Shaping a minibinder for a bacterial cytoplasmic protein

The target is a bacterial cytoplasmic protein, or possibly one domain of it.

Target sequence: MNVGVARVSLRLPENMSLKGKRQVLKSITGRVRSRFDVAVAEVDDNDAWQLATIGVCTISNDKRHSNQVLSRVIDFIVNGHFDAEILDYNIEIIDV

The site is mostly a surface of strands, including the target's V3, V5, V43, G55, C57, I59, E92 and I94. The target also contributes helical R33 and loop residues such as D37, V38 and V96.

The starting binder has three helices: DRRRRLIALLYKALRRIIERVEREEKNDPNRRDSEDEIEERDRLILFLIILAIAAAAEEGDTEMFEKLWRLYRELRRRFLERERA

Computed backbone of the complex, before any changes:
């Protein structure tokens, strides 16, 4: 059994408020949560209106499956026409 | 229900990871991980707990939310003790 975890750093170039930031992040996390069997949430309390970090994790018995699911989540965010850009991401697989 | 089950599995996985770390530190006191490796591991564990807490809150799973907060406070306290001389 393994835990796959992704950390995704985002830039919100057109955002002008903390309320707007929460709205964009809620849209991203809600759609990811509905499309994929993952836990997803904002994990950074950065005061910057144009920066955010989200975490995504999945649990499976197959490291290849976990990596594929997380990679598909990354692709979904990139291609999903959100008002957000990925600055950086990383994927780690942890043996349990 | 599906998401609550995932969060419960994550809690169990976190507990197993933490127990393994504690066992390895106890059983091999001469093991010398670098300071950077220990910090990265600790940050990852805390990141996972914070993510699990947020997910439990989103689902309204009060019992799991409280379990995860307790685990977070215990680990944060332990990591702070390690950082002190």
């Amino acid at each position: 059994m393994n835990v796959g975890v992704a950390r995704v750093s985002l830039r919100l170039p057109e955002n002008m408020s903390l309320k707007g930031k929460r709205q964009v992040l809620k849209s991203i996390t809600g759609r990811v949560r509905s499309r994929f069997d993952v836990a997803v949430a904002e994990v950074d309390d950065n005061d910057a209106w144009q920066l955010a970090t989200i975490g995504v994790c999945t649990i499976s018995n197959d490291k290849r499956h976990s990596n594929q699911v997380l990679s598909r989540v990354i692709d979904f965010i990139v291609n999903g026409h959100f008002d957000a850009e990925i600055l950086d991401y990383n994927i780690e697989i942890i043996d349990v | 229900d599906r998401r609550r089950r995932l969060i419960a599995l994550l809690y169990k996985a976190l507990r197993r990871i933490i127990e393994r770390v504690e066992r390895e530190e106890k059983n091999d006191p001469n093991r010398r991980d670098s300071e950077d490796e220990i910090e990265e591991r600790d940050r990852l564990i805390l990141f996972l707990i914070i993510l699990a807490i947020a997910a439990a809150a989103e689902e309204g799973d009060t019992e799991m939310f409280e379990k995860l907060w307790r685990l977070y406070r215990e680990l944060r306290r332990r990591f702070l003790e390690r950082e002190r001389a």

All structures and outcomes here come from computer prediction, with none measured in an experiment. Each design is compared with its parent, the best design so far. Residues belong to the binder unless called the target's.

Problem: Would the R16I, L44F, L48W design outcompete the starting binder for the target?

Solution: No, it is predicted to lose badly. In the parent, helix 1's R16 rests on target V96, while in helix 2, L44 meets target I94 and L48 meets target V3 and V5. The new design has no reliable placement, perhaps because the aromatic rings crowd the strands.

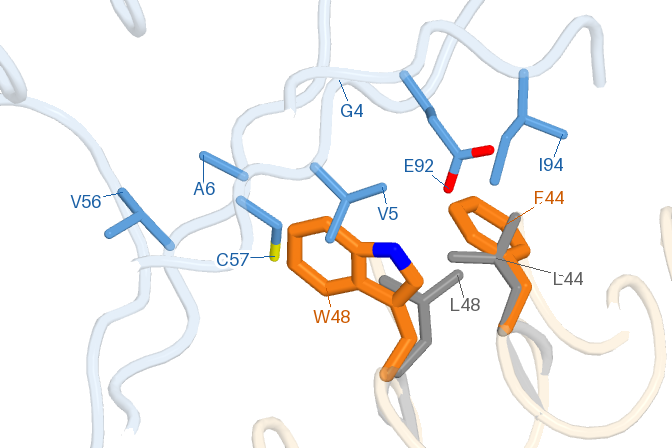
L48W and L44F on the parent's pose near target V5, C57 and I94, with old side chains gray, new ones orange and target residues blue. In every panel, a dashed line is a polar contact in that particular model; only those that persist from model to model count as bonds in the text.

Problem: Is the L9M, L10N, R20Y design worse at binding than the parent?

Solution: Yes, far worse in the prediction. Along the parent's helix 1, L9 grazes target I59, L10 sits against target V3, C57 and I59, and R20 hydrogen-bonds to the backbone of target D95. No convincing complex emerges. Polar asparagine in a hydrophobic patch is one suspect.

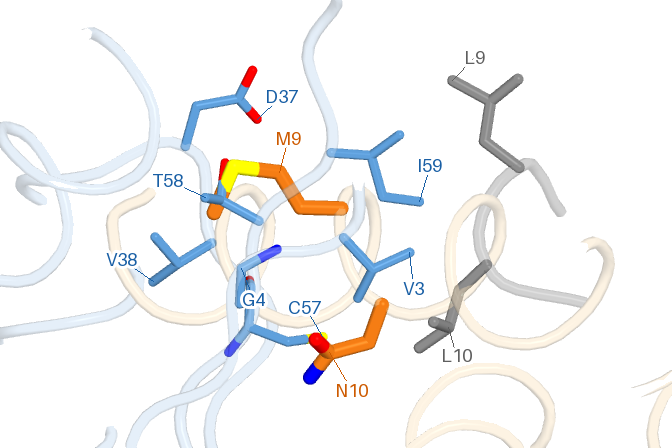
L10N and L9M on the parent's pose near target V3, C57 and I59.

Problem: If built, would the R2I, L6M, L9F design beat the parent at binding?

Solution: Probably not; it is expected to fall far short. F9 leans more fully on target I59, but L10 loses that contact and M6 lacks leucine's contact with target A39. R16 and R20 also disengage, and R3 nears the like charge of target R33. The changes may displace helix 1.

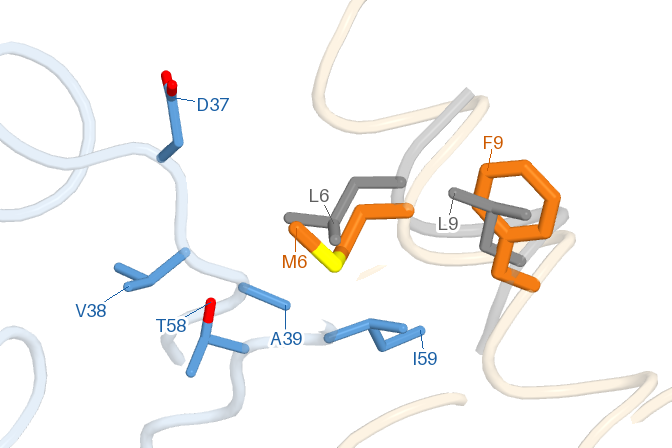
L6M and L9F beside target V38, A39 and I59.

Problem: True or false: relative to the parent, L10R, F47L and I50L would favor binding.

Solution: False; they are predicted to disfavor it strongly. On the parent's helix 2, F47 covers target V5, R7, V43 and G55, and I50 adjoins target V43. The design cannot be placed with confidence. Losing the ring and putting a charge in L10's hydrophobic patch could both hurt.

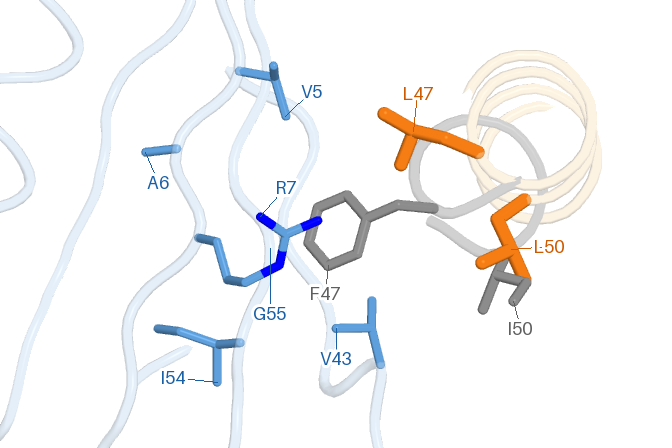
F47L and I50L on the parent's pose near target V5, R7 and V43.

Problem: Would the E40R, L51T, E59Q design outcompete the parent?

Solution: Yes, the prediction is that it would. In helix 2, R40 forms a salt bridge with target E92, where glutamate has no lasting partner. T51 keeps target V43, G55 and C57 but gives up target V40, A41 and V56, and Q59 drops a faint contact with target R33. L44 now reaches target E92 and L48 reaches target C57. Charge pairing and closer seating may both help. This design becomes the parent.

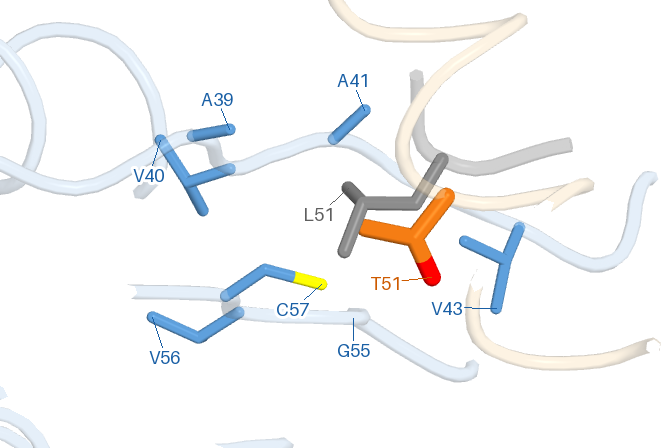
L51T among target A41, V43, G55 and C57.

Problem: Is the A13I, R20V, T51M design worse at binding than the parent?

Solution: Yes, its modelled binding is much worse. The parent's small A13 lies against target V96. Enlarging it may crowd that contact, and valine cannot make R20's side-chain hydrogen bond. Without a dependable structure, methionine's part is unclear.

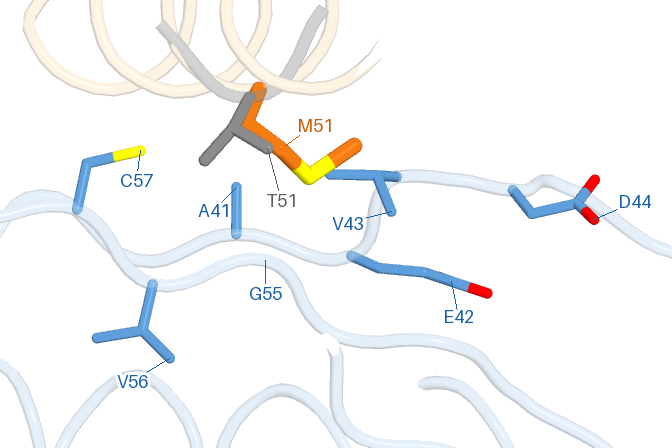
T51M on the parent's pose near target V43, G55 and C57.

Problem: If built, would the R20N, F47W, L48M design beat the parent at binding?

Solution: Probably not; it is predicted to fall short. N20 loses the bond to target D95. W47 keeps target R7 and V43 but leaves target V5 and G55, while M48 trades target V3 for target I94. T51 shifts toward target A39 and V40, suggesting that helix 2 sits differently.

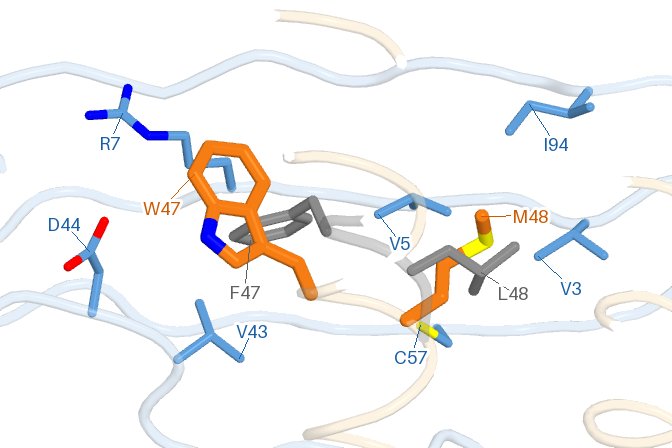
F47W and L48M beside target V5, R7, V43 and C57.

Problem: True or false: relative to the parent, I17L, A54G and E83A would favor binding.

Solution: False; computed binding is about the same. In helix 1, L17 keeps target I94 but loses target V96. In helix 2, G54 only brushes target A41, much as alanine does, and position 83 in helix 3 has no steady partner. These edge positions seem tolerant, and the parent stays.

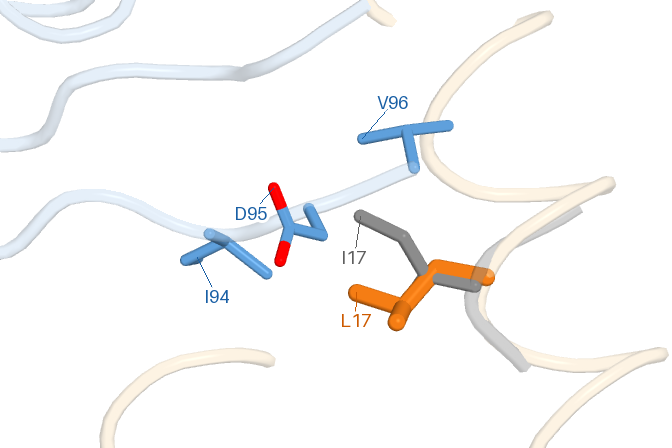
I17L beside target I94, D95 and V96.

Problem: Would the R16K, L44I, F47M design outcompete the parent?

Solution: No, it is expected to lose. K16 still meets target V96, but I44 loses target V5, M47 loses target G55, and T51 comes off target V43. Flexible methionine may cover this surface less well than a flat ring.

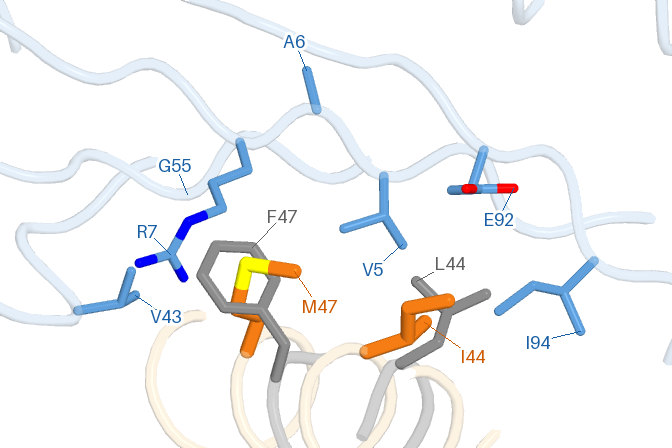
F47M and L44I near target V5, V43, G55 and I94.

Problem: Is the F47K, A54V, A55V design worse at binding than the parent?

Solution: Yes, by a wide predicted margin. The parent's A54 and A55 just skim the strand around target A41. Valines may be too bulky there, and lysine brings charge to F47's largely nonpolar seat. No trustworthy arrangement is found to check either idea.

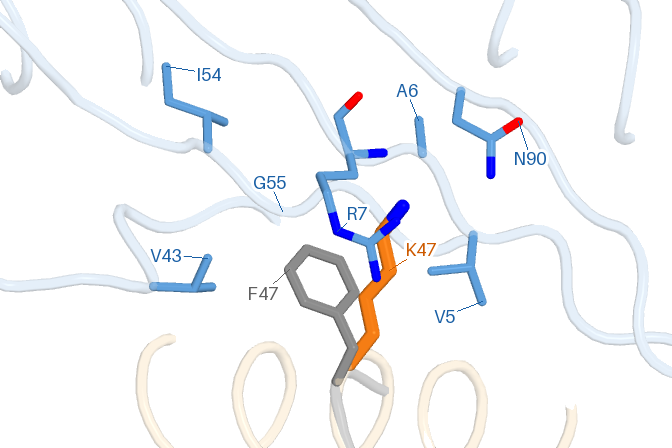
F47K on the parent's pose near target V5, R7 and V43.

Problem: If built, would the L44A, F47W, T51G design beat the parent at binding?

Solution: Probably not; the prediction puts it far behind. The parent's L44 spans target V5, E92 and I94. Shrinking positions 44 and 51 while enlarging 47 could leave helix 2 with an uneven face, although the new contacts are too uncertain to read.

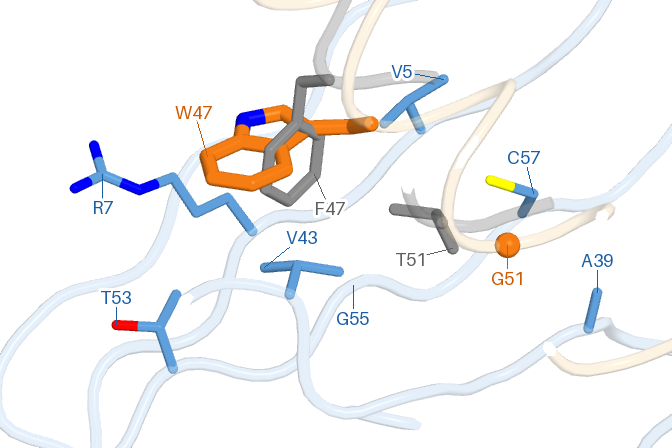
F47W and T51G with target V5, V43, G55 and C57.

Problem: True or false: relative to the parent, A13R, R20E and F47Q would favor binding.

Solution: False; predicted binding drops sharply. No credible complex forms. Polar side chains replace nonpolar ones facing target V96 and V5, which probably costs packing, and glutamate cannot donate arginine's hydrogen bond to the target backbone.

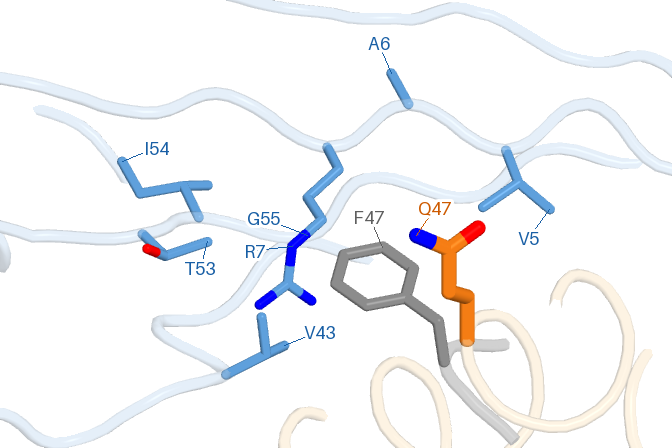
F47Q with target V5, R7, V43 and G55.

Problem: Would the L48M, A54V, E58R design outcompete the parent?

Solution: No, it is predicted to lose heavily. The parent's E58, late in helix 2, forms a salt bridge with target R33. Arginine could turn that attraction into repulsion, and V54 may crowd target A41, but the binder's position is unresolved.

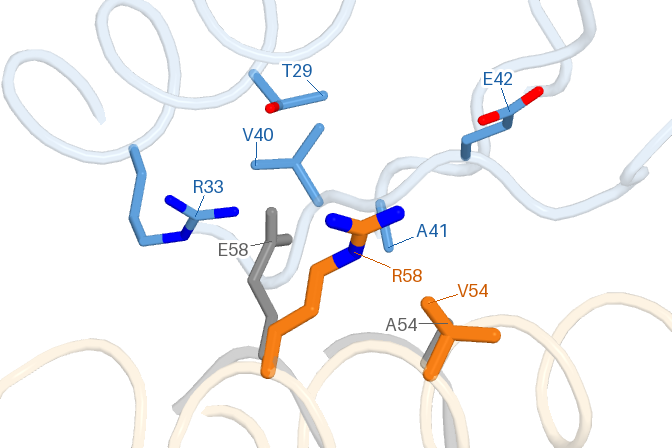
E58R and A54V on the parent's pose near target R33, A41 and E42.

Problem: Is the L9V, A13I, I17T design worse at binding than the parent?

Solution: Yes, it is computed to be far worse. In the parent, L9 rests on target I59, A13 on target V96, and I17 on target I94 and V96. The design finds no clear fit. Bulk at 13 and polarity at 17 may spoil this hydrophobic stripe of helix 1.

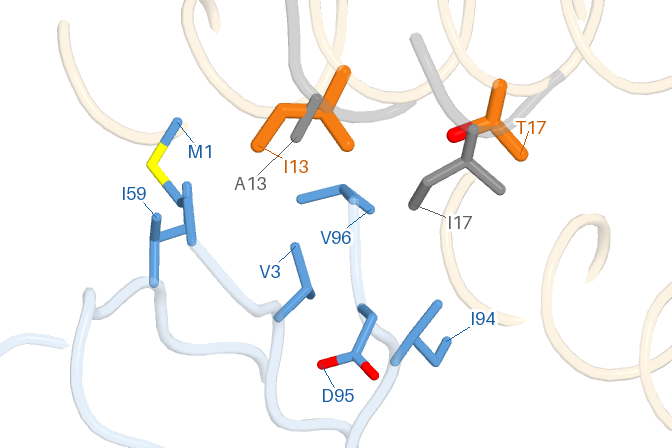
A13I and I17T with target I94 and V96.

Problem: If built, would the R3Q, L44I, L48V design beat the parent at binding?

Solution: Most likely yes, according to the prediction. Early in helix 1, Q3 stays against target R33 without arginine's like charge and adds a hydrogen bond to the backbone of target V38. I44 keeps target E92 and I94 while losing target V5, and the smaller V48 retains target V3, V5 and C57. Less repulsion and a compact fit may contribute, but no single change can take the credit. This design becomes the parent.

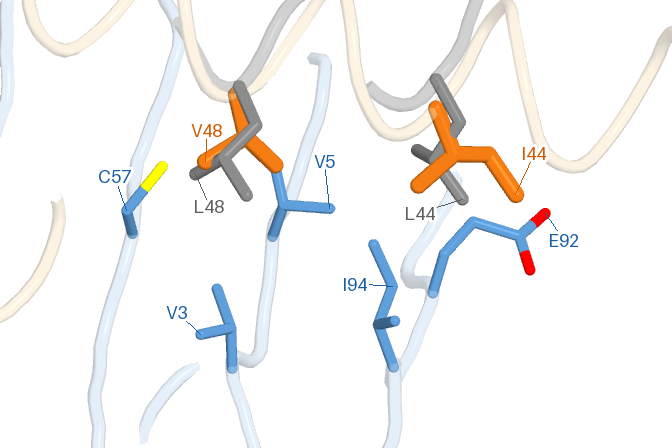
L48V and L44I beside target V3, V5, C57 and I94.

Problem: True or false: relative to the parent, N27R, E83A and A85S would favor binding.

Solution: False; modelled binding is essentially unaffected. These positions, in helix 1, helix 3 and the tail, make no persistent target contact before or after, which likely explains the tie. The parent stays.

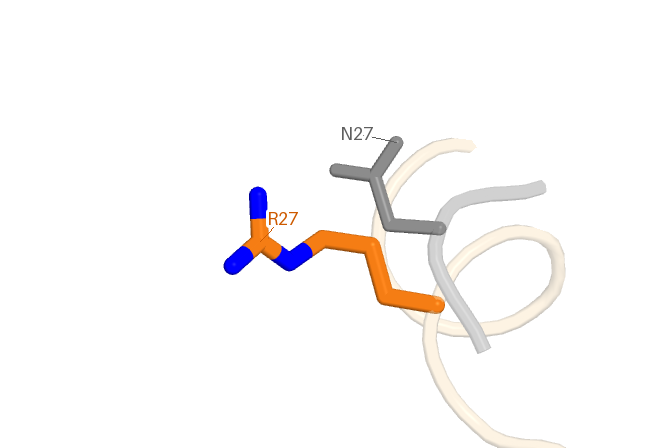
N27R, with no target residue near enough to draw.

Problem: Would the L6I, R20Q, E58D design outcompete the parent?

Solution: Plausibly not; they are predicted to be evenly matched. Q20 loses the bond to target D95, and the shorter D58 loses the salt bridge to target R33. However, I6 adds target A39, R2 pairs with target D37, and Q3 moves its hydrogen bond from target V38 to target R33. Gains may offset losses, and the parent is kept.

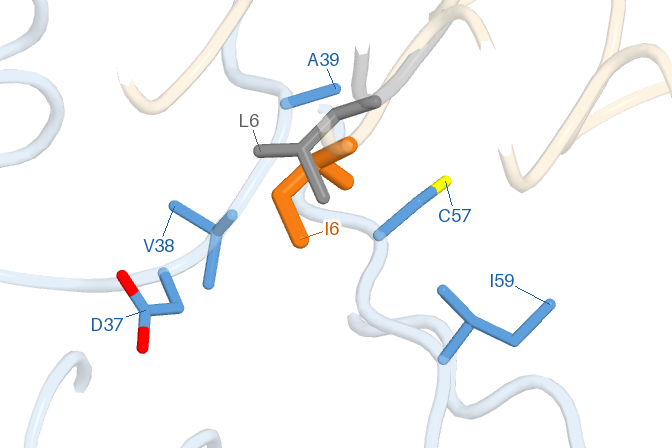
L6I beside target D37, V38 and A39.

Problem: Is the Q3W, R5K, T51E design worse at binding than the parent?

Solution: Yes, it is expected to be much worse. The changes put at risk Q3's hydrogen bond and R5's salt bridge with target D37, and no reliable pose results. Burying glutamate against target V43, G55 and C57 could be especially costly.

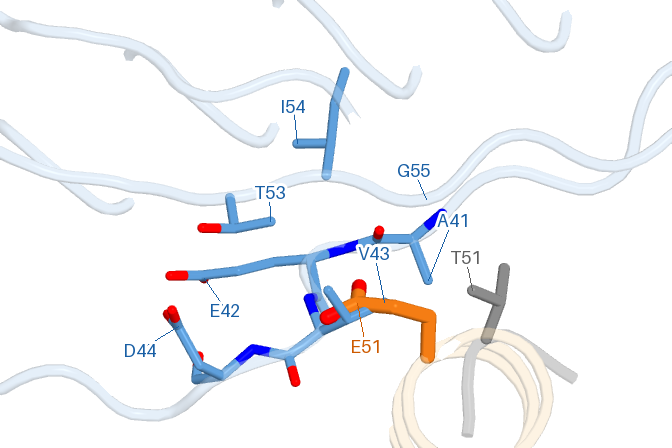
T51E on the parent's pose near target A41, V43 and G55.

The best design overall carries R3Q, E40R, L44I, L48V, L51T and E59Q. It is predicted to bind far better than the start, with a confidently modelled interface.

Final sequence: DRQRRLIALLYKALRRIIERVEREEKNDPNRRDSEDEIERRDRIILFVIITAIAAAAEQGDTEMFEKLWRLYRELRRRFLERERA

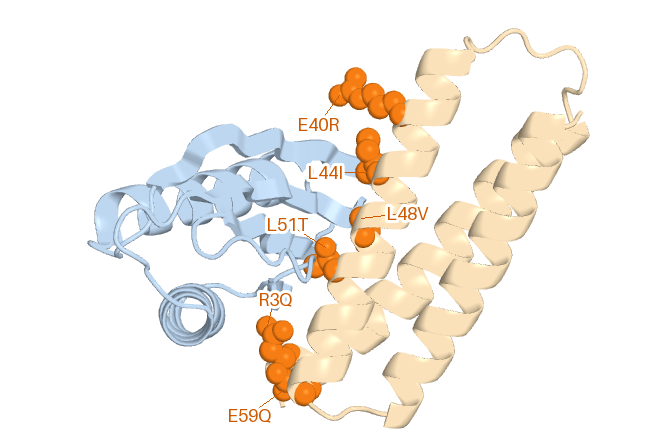
The final complex, with the target pale blue, the binder pale orange and side chains that differ from the start as orange spheres.

The predictions favor a hydrophobic face on helices 1 and 2, although grouped changes make each position's preference an inference. L10 covers target V3, C57 and I59, while small A13 and nonpolar I17 meet target V96. I44, V48, I50 and T51 lay branched, uncharged side chains on the strands around F47, and every design that replaces this phenylalanine falls behind.

At the rim, the predictions favor complementary polar groups: neutral Q3 at the backbone of target V38, R5 by target D37, R40 by target E92 and E58 by target R33. The bonds made by R20 and E58 appear dispensable when others form. The predictions argue against polar residues at 10, charge at 47 or 51, large rings at 44 and 48, extra bulk at 13 or 54, and a positive charge at 58.